# Changing a nanobody against a winged helix-turn-helix regulator

The target is a winged helix-turn-helix transcriptional regulator from Candidatus Methanarcanum hacksteinii.

Target sequence: MELPATRSIHEGLDFEIVNKMESNPKITRTELASDLGVAESTISNHISSLIADGYIAREGSKKTGVWVILRK

Starting nanobody, numbered sequentially along its chain: QVQLQESGGGLVQAGGSLRLSCAASAALSSLSFMGWYRQAPGKERAAAAAAIGRRGTYAADSVKGRFTISRDNAKNTVYLQMNSLKPEDTAVYYCAAVSLLDGGRLYWGQGTQVTVSS

Predicted complex (target, then binder):
Amino acid sequence: MELPATRSIHEGLDFEIVNKMESNPKITRTELASDLGVAESTISNHISSLIADGYIAREGSKKTGVWVILRK
Amino acid sequence: QVQLQESGGGLVQAGGSLRLSCAASAALSSLSFMGWYRQAPGKERAAAAAAIGRRGTYAADSVKGRFTISRDNAKNTVYLQMNSLKPEDTAVYYCAAVSLLDGGRLYWGQGTQVTVSS
Repeated sequence: MELPATRSIHEGLDFEIVNKMESNPKITRTELASDLGVAESTISNHISSLIADGYIAREGSKKTGVWVILRK
Repeated sequence: QVQLQESGGGLVQAGGSLRLSCAASAALSSLSFMGWYRQAPGKERAAAAAAIGRRGTYAADSVKGRFTISRDNAKNTVYLQMNSLKPEDTAVYYCAAVSLLDGGRLYWGQGTQVTVSS
């Protein structure tokens, strides 16, 4: 059986977060929470997982940086 | 802060192979992502092959079956094995890494030129 090397994001909250980051690379966690109707802690947990899984990264400083989509 | 050093680029005939290396100044276990991107003249930087991350490997459709990414944790190095090279693979290849210790901050190497002649 051949297993896929990685999986892409194509639905759910992670998908919506990545789409909004792609459209607005400076979007904040607060804005994501408001836009998507979830708690900010939920956004933070999903962002941490997306970073750890290699889907997104931060380019530049925490304050002036932008979100970069590494893969979808 | 992570420093990345690419090597292994050069000139090769179509159908040939090259192996790129990217040495990191940090342990690979501290990185959530290492990957290879490429930029042809006049074009935007795009994924050449996906990275090694904790969910496995990924390769862009244009290079699937031809490029293989691997790692050597003891040497803090990631490799890109490029087979069946085509002139359209000509580009500067950049190593990128994401540090978990820096809150997911992205670092880039300086790039290595790959030129595939027909």

All structures and binding outcomes here are computed predictions, not measurements.

## Step 1: F33N/L106M

At a quick pass, F33N/L106M seems neutral for predicted binding, so the starting design remains the reference. In CDR1, Phe33 rests against the target's Gly54 and Leu70, while Asn33 keeps only Leu70. In CDR3, Met106 trades leucine's contacts with target Glu59 and Val68 for Ala57 and Leu70, preserving the backbone hydrogen bond to Arg58. Binder Leu100 also gains target Ile51, so gains and losses may cancel.

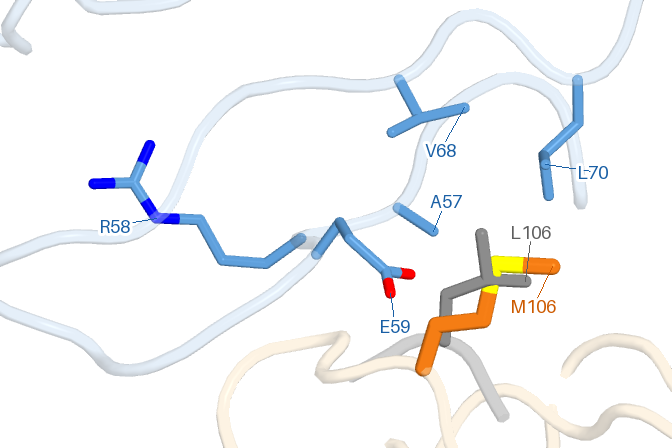
L106M beside target Ala57, Arg58, Glu59, Val68 and Leu70, with the old side chain gray, the new one orange and target residues blue. Throughout, dashed lines are the polar contacts of just the one model drawn; only those that persist from model to model count as bonds in the text.

## Step 2: R54I/R105Q

The R54I/R105Q variant is predicted to engage the target less strongly than the reference does. Arg54 in CDR2 forms a salt bridge with target Asp53 and lies against Ala52; uncharged isoleucine loses the bridge and only grazes Ala52. Gln105 in CDR3 adds a hydrogen bond to the target's Arg58 backbone, but the lost charge pair may outweigh it.

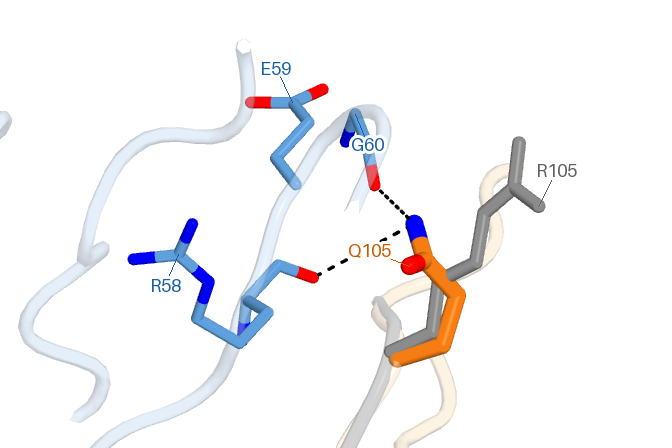
R105Q with target Arg58, Glu59 and Gly60.

## Step 3: R55Y/G104E

If R55Y/G104E is introduced, the predicted verdict is severe impairment. The variant cannot be placed reliably on the target. In the reference, CDR2's Arg55 forms a salt bridge with target Asp53, which tyrosine cannot reproduce, and CDR3's Gly104 hydrogen-bonds backbone to backbone with target Arg58. Either change could be responsible.

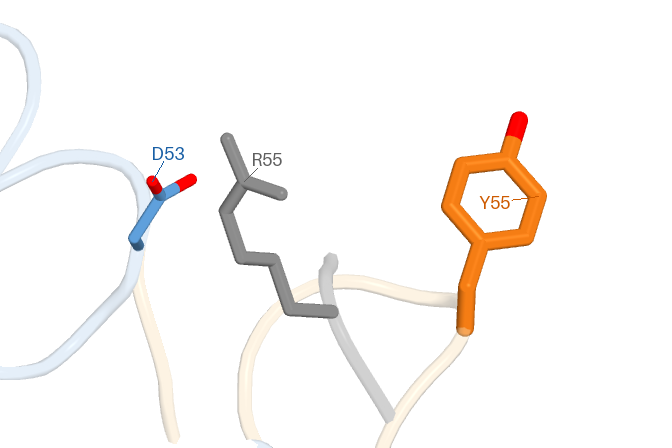
R55Y laid onto the earlier design's pose, near target Asp53.

## Step 4: Y58Q/L106F

For Y58Q/L106F, the computed effect on binding is unfavorable. CDR2 position 58 is marginal to the interface with either residue. Phe106 keeps the backbone bond to target Arg58 and contacts Ala57, Glu59 and Leu70, but lets go of Val68. Binder Arg54 also loses its packing against target Ala52. The rigid ring may fit less comfortably than leucine, though the contacts do not settle this.

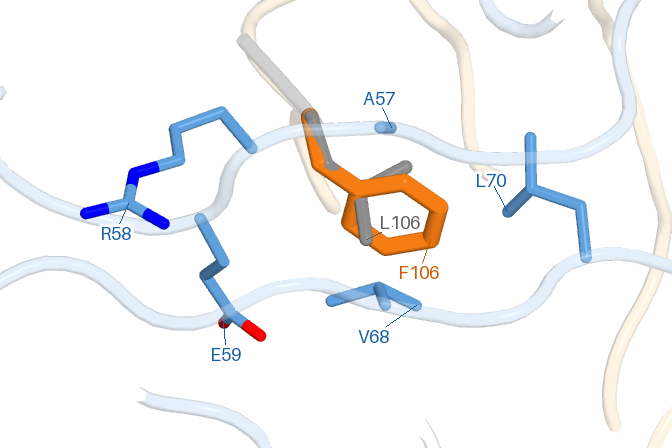
L106F among target Ala57, Arg58, Glu59, Val68 and Leu70.

## Step 5: S32Y/V98F

What is modeled here is S32Y/V98F, and it appears to impair binding greatly. No dependable arrangement of the complex emerges. In the reference, CDR1's Ser32 hydrogen-bonds to the backbone of target Ile51 and touches Ala52, while CDR3's Val98 sits against target Ala57. Both are small residues in close contact, so an aromatic ring at either site could crowd the interface.

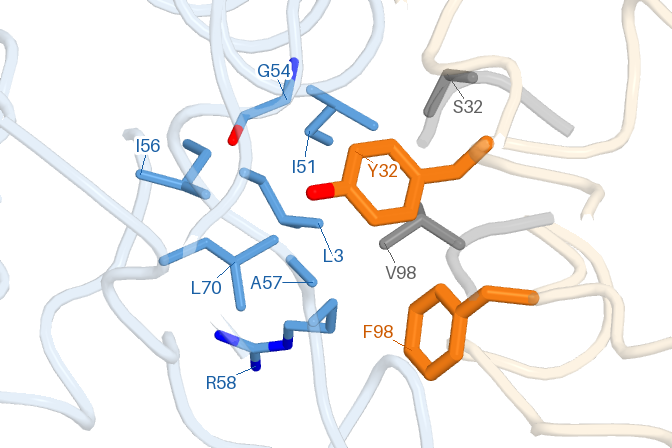
S32Y/V98F with target Leu3, Ile51, Gly54, Ile56, Ala57, Arg58 and Leu70.

## Step 6: F33L/G103E

Per the model, F33L/G103E probably leaves recognition of the target intact, and the reference stays. Leu33 only brushes target Gly54 and Leu70, where phenylalanine makes firmer contact. Glu103 in CDR3 comes near target Ile51, Arg58 and Lys62 without forming a salt bridge. The aromatic ring at position 33 appears dispensable.

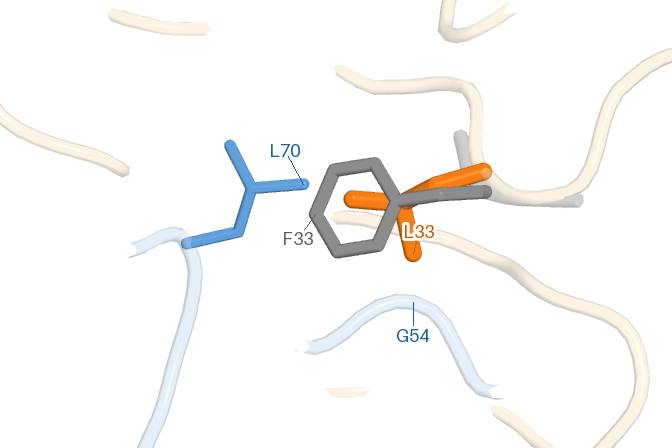
F33L beside target Gly54 and Leu70.

## Step 7: F33V/G103E

A quick look at F33V/G103E suggests that it helps predicted binding, and both changes enter the reference. Val33 retains target Gly54 but gives up Leu70. Glu103 remains peripheral, and binder Leu106 loses target Val68.

This variant differs from step 6 only at position 33, so valine is favored over leucine in this background. Its compact, branched side chain may sit better against the target's Gly54, although the contacts do not explain the gain over phenylalanine.

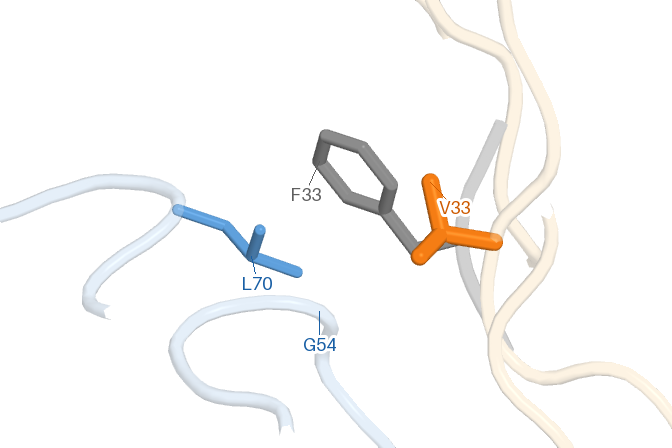
F33V beside target Gly54 and Leu70.

## Step 8: S32E/G104E

The S32E/G104E variant is expected to bind far less strongly than the reference. Its position on the target is unresolved. Ser32 and Gly104 both approach the target's backbone closely, at Ile51 and Arg58 respectively. Long, charged glutamates may be hard to accommodate in such places, and neither can be blamed alone.

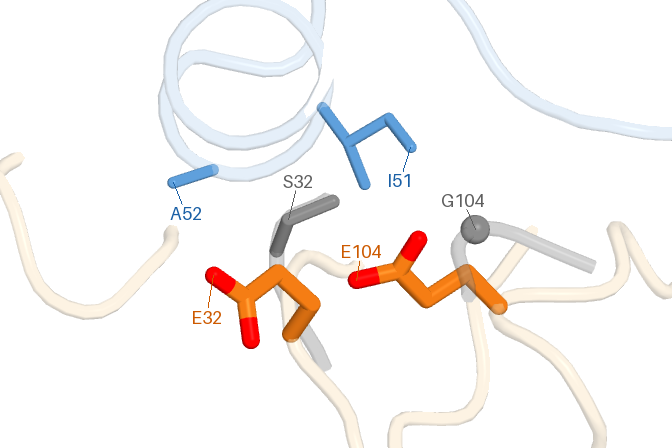
S32E/G104E with target Ile51 and Ala52.

## Step 9: R55V/L106D

With R55V/L106D introduced, the prediction is a large loss of binding. The complex again has no trustworthy geometry. Valine shortens the side chain with which Arg55 touches target Asp53. Aspartate replaces hydrophobic Leu106 with a negative charge beside the target's acidic Glu59, a plausible source of repulsion.

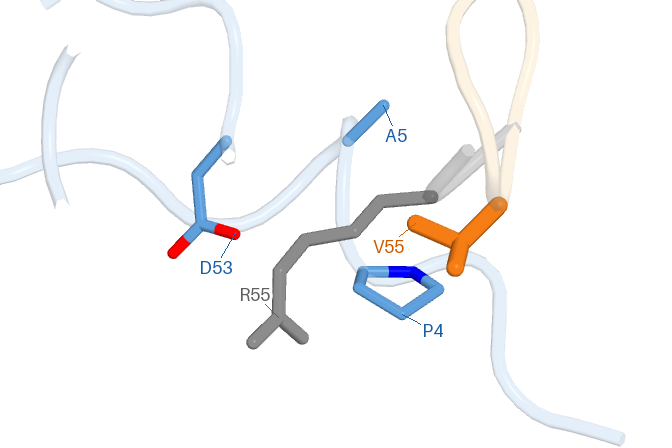
R55V laid onto the earlier design's pose, with target Pro4, Ala5 and Asp53.

## Step 10: V33T/L106H

V33T/L106H comes out strongly unfavorable for modeled binding. Thr33 resembles valine in shape but is more polar, and it scarcely reaches target Gly54. His106 keeps the backbone bond to target Arg58, touches Ala57 and hydrogen-bonds to Glu59 in place of leucine's packing. Binder Leu100 gains target Ile51 too. These additions do not rescue the variant, perhaps because nonpolar contact matters more at one or both changed sites.

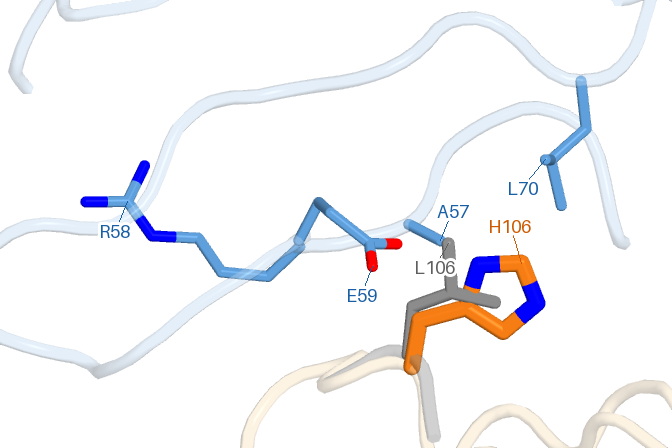
L106H with target Ala57, Arg58, Glu59 and Leu70.

## Step 11: V33L/L106K

The pair modeled here, V33L/L106K, appears to weaken binding. Leu33 makes only glancing contact with target Gly54 and Leu70, and steps 6 and 7 already favor valine over it. Lys106 holds the backbone bond to target Arg58 but loses the packing against Glu59 and forms no salt bridge with it. Placing opposite charges near each other does not guarantee that they pair.

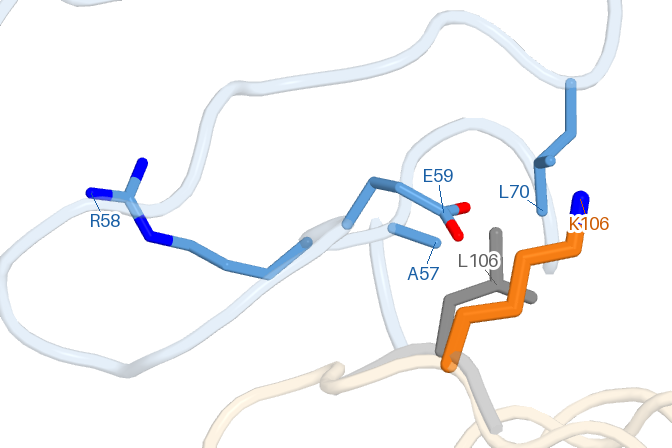
L106K with target Ala57, Arg58, Glu59 and Leu70.

## Step 12: L100T/G104T

According to the model, L100T/G104T probably impairs recognition severely. No binding mode can be assigned with confidence. Threonine offers less hydrophobic reach than CDR3's Leu100, which rests on Ala52 in a target helix. At position 104, it adds a branched side chain where glycine's backbone meets target Arg58, possibly straining the loop.

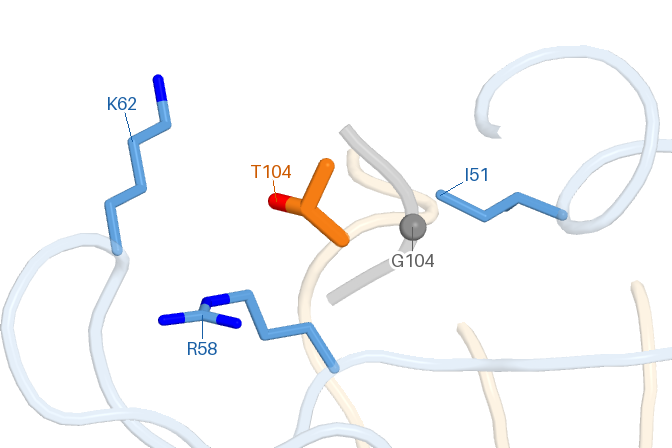
G104T with target Ile51, Arg58 and Lys62.

## Step 13: G56R/R105Q

On a quick pass, G56R/R105Q seems to help predicted binding, and the pair is carried forward. The nanobody shifts on the target. In the outgoing reference, Arg105 hydrogen-bonds to the backbone of target Gly60 and touches Ser61; the amide of Gln105 suits backbone partners and bonds to both Arg58 and Gly60.

In CDR2, Gly56 hardly meets the target, whereas Arg56 lies near the like charges of target Arg7 and Arg71, which would not explain a gain. Gln105 is the more obvious contributor, but it also appears in the weaker variant of step 2 and is never tested alone.

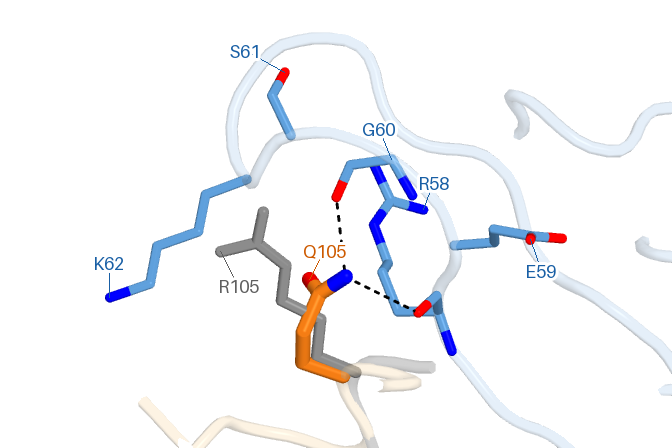
R105Q along target Arg58, Glu59, Gly60, Ser61 and Lys62.

## Step 14: Y58F/G104D

The Y58F/G104D variant engages the target far less strongly than the reference in the prediction. Tyr58 lies against target Leu3 and Pro4, but Phe58 meets Arg71 instead as the nanobody moves. Asp104 keeps the backbone bond to target Arg58 and presses against Ile51. Binder Ser32 and Leu100 lose their hold on target Ile51 and Ala52, despite new contacts from binder Tyr37 and Ile52 elsewhere. The added side chain may push the nanobody off this helix.

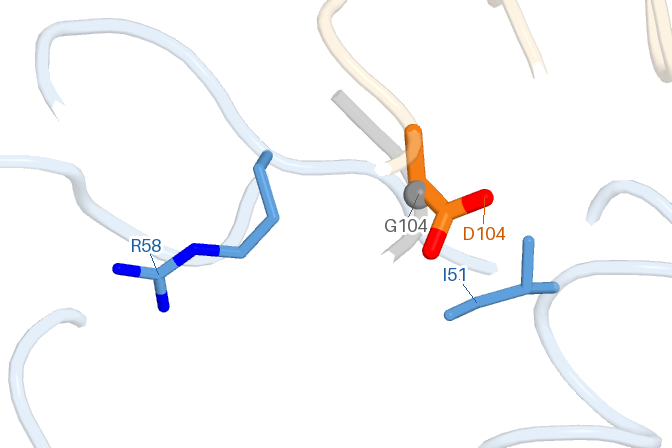
G104D beside target Ile51 and Arg58.

## Step 15: R56Q/G104Q

If R56Q/G104Q is introduced, predicted binding suffers greatly. The model cannot settle on a placement. Gln56 removes a positive charge near target Arg7 and Arg71, which might be expected to help. Gln104 again replaces the glycine facing target Arg58, this time with an uncharged residue, suggesting that bulk or backbone freedom matters there more than charge.

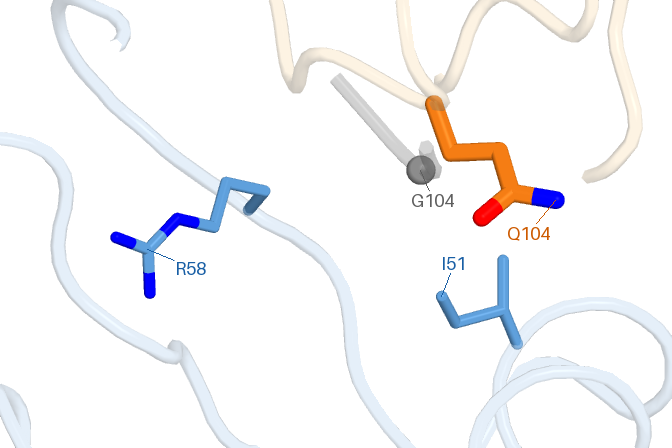
G104Q beside target Ile51 and Arg58.

## Step 16: G104Y/Q105E

For G104Y/Q105E, the computed effect on binding is highly unfavorable. Like aspartate, Tyr104 keeps the backbone bond to target Arg58 and leans on Ile51 in a shifted complex. Glu105 lacks glutamine's hydrogen-bond donor and loses the bonds to the target's Arg58 and Gly60 backbone. Binder Leu100 leaves target Ala52, and Leu106 leaves Glu59. New contacts, including a backbone bond from binder Arg55 to target Leu3, apparently do not compensate.

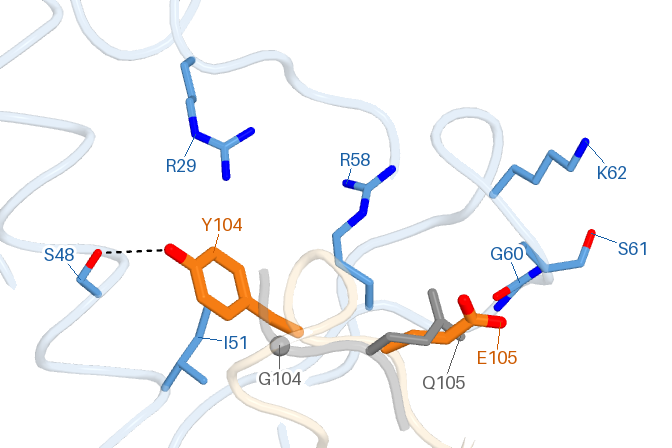
G104Y/Q105E with target Arg29, Ser48, Ile51, Arg58, Gly60, Ser61 and Lys62.

## Step 17: L100I/L101D

Modeled together, L100I/L101D appears to enhance binding and becomes the reference. Ile100 keeps leucine's contact with target Ala52 but not Ile51, and neither Leu101 nor Asp101 steadily touches the target. The gains lie elsewhere: binder Val33 reaches target Leu70, framework Tyr37 hydrogen-bonds to the Met1 backbone, and binder Ala50 meets Leu3. The changes may act indirectly, by adjusting how CDR3 sits.

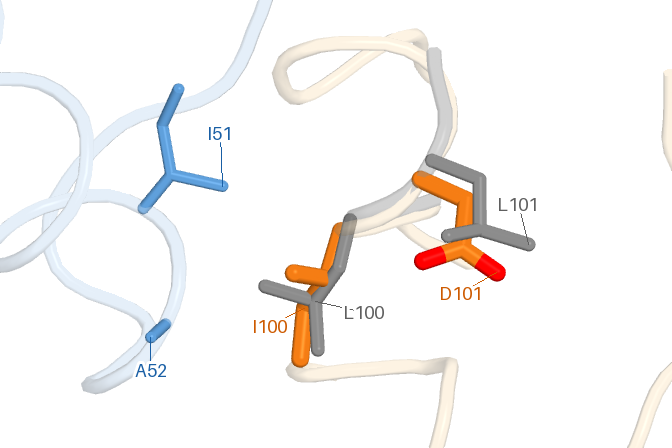
L100I/L101D with target Ile51 and Ala52.

## Step 18: I100V/D102I

Per the model, I100V/D102I probably impairs recognition greatly. Valine, one carbon shorter than isoleucine, no longer holds target Ala52, and position 102 makes no lasting target contact with either residue. The nanobody shifts, separating its Val33 from target Leu70 and its Tyr37 from Met1. A new salt bridge from binder Arg56 to target Asp53 is among gains that fail to offset this. Lost reach at position 100 or an altered loop shape could be the cause.

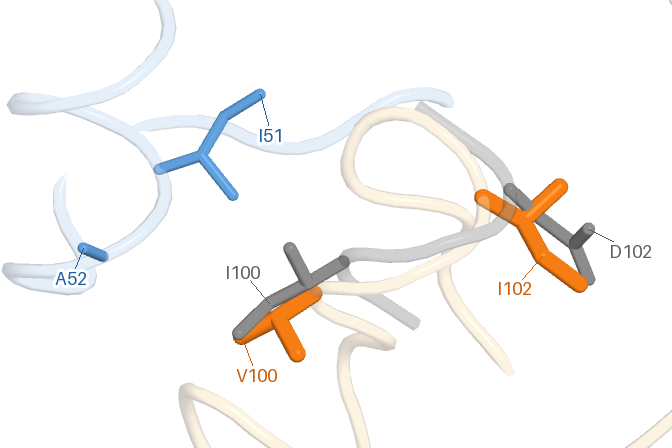
I100V/D102I with target Ile51 and Ala52.

## The resulting design and what the predictions favor

The best design comes from step 17 and carries F33V/G56R/L100I/L101D/G103E/R105Q. It has a confidently modeled interface and is predicted to bind far better than the start.

Final sequence: QVQLQESGGGLVQAGGSLRLSCAASAALSSLSVMGWYRQAPGKERAAAAAAIGRRRTYAADSVKGRFTISRDNAKNTVYLQMNSLKPEDTAVYYCAAVSIDDEGQLYWGQGTQVTVSS

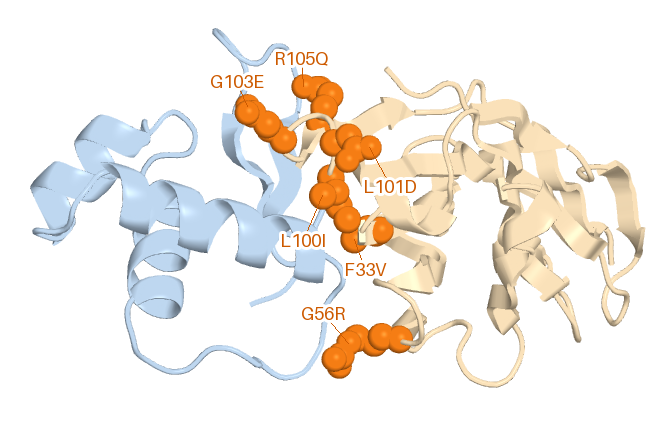
The whole final complex, with the target pale blue, the binder pale orange and side chains that differ from the start as orange spheres.

The predictions favor a CDR3 that follows the target's Ala57 to Gly60 segment. Binder Gly104 and Leu106 pair with the Arg58 backbone, Gln105 donates hydrogen bonds to Arg58 and Gly60, Val98 covers Ala57, and framework Trp108 bonds to Glu59. Position 106 seems to want an aliphatic side chain, with methionine tolerated.

Around the end of the target's helix, they favor small, polar Ser32 against target Ile51 and Ala52, hydrophobic isoleucine or leucine at position 100 against Ala52, and compact Val33 against Gly54 and Leu70. Binder Tyr37, Ala50, Ile52 and Tyr58 supply mostly nonpolar contact with the target's Met1, Leu3 and Pro4. The starting salt bridges to target Asp53 are absent from the final interface.

Because changes come in pairs, the cautions are inferences. The clearest is to keep Gly104, since every variant replacing it is predicted to bind far worse. The predictions also disfavor bulk at binder positions 32 and 98, shorter side chains at 100, an acid at 105, and charged or ring-bearing side chains at 106.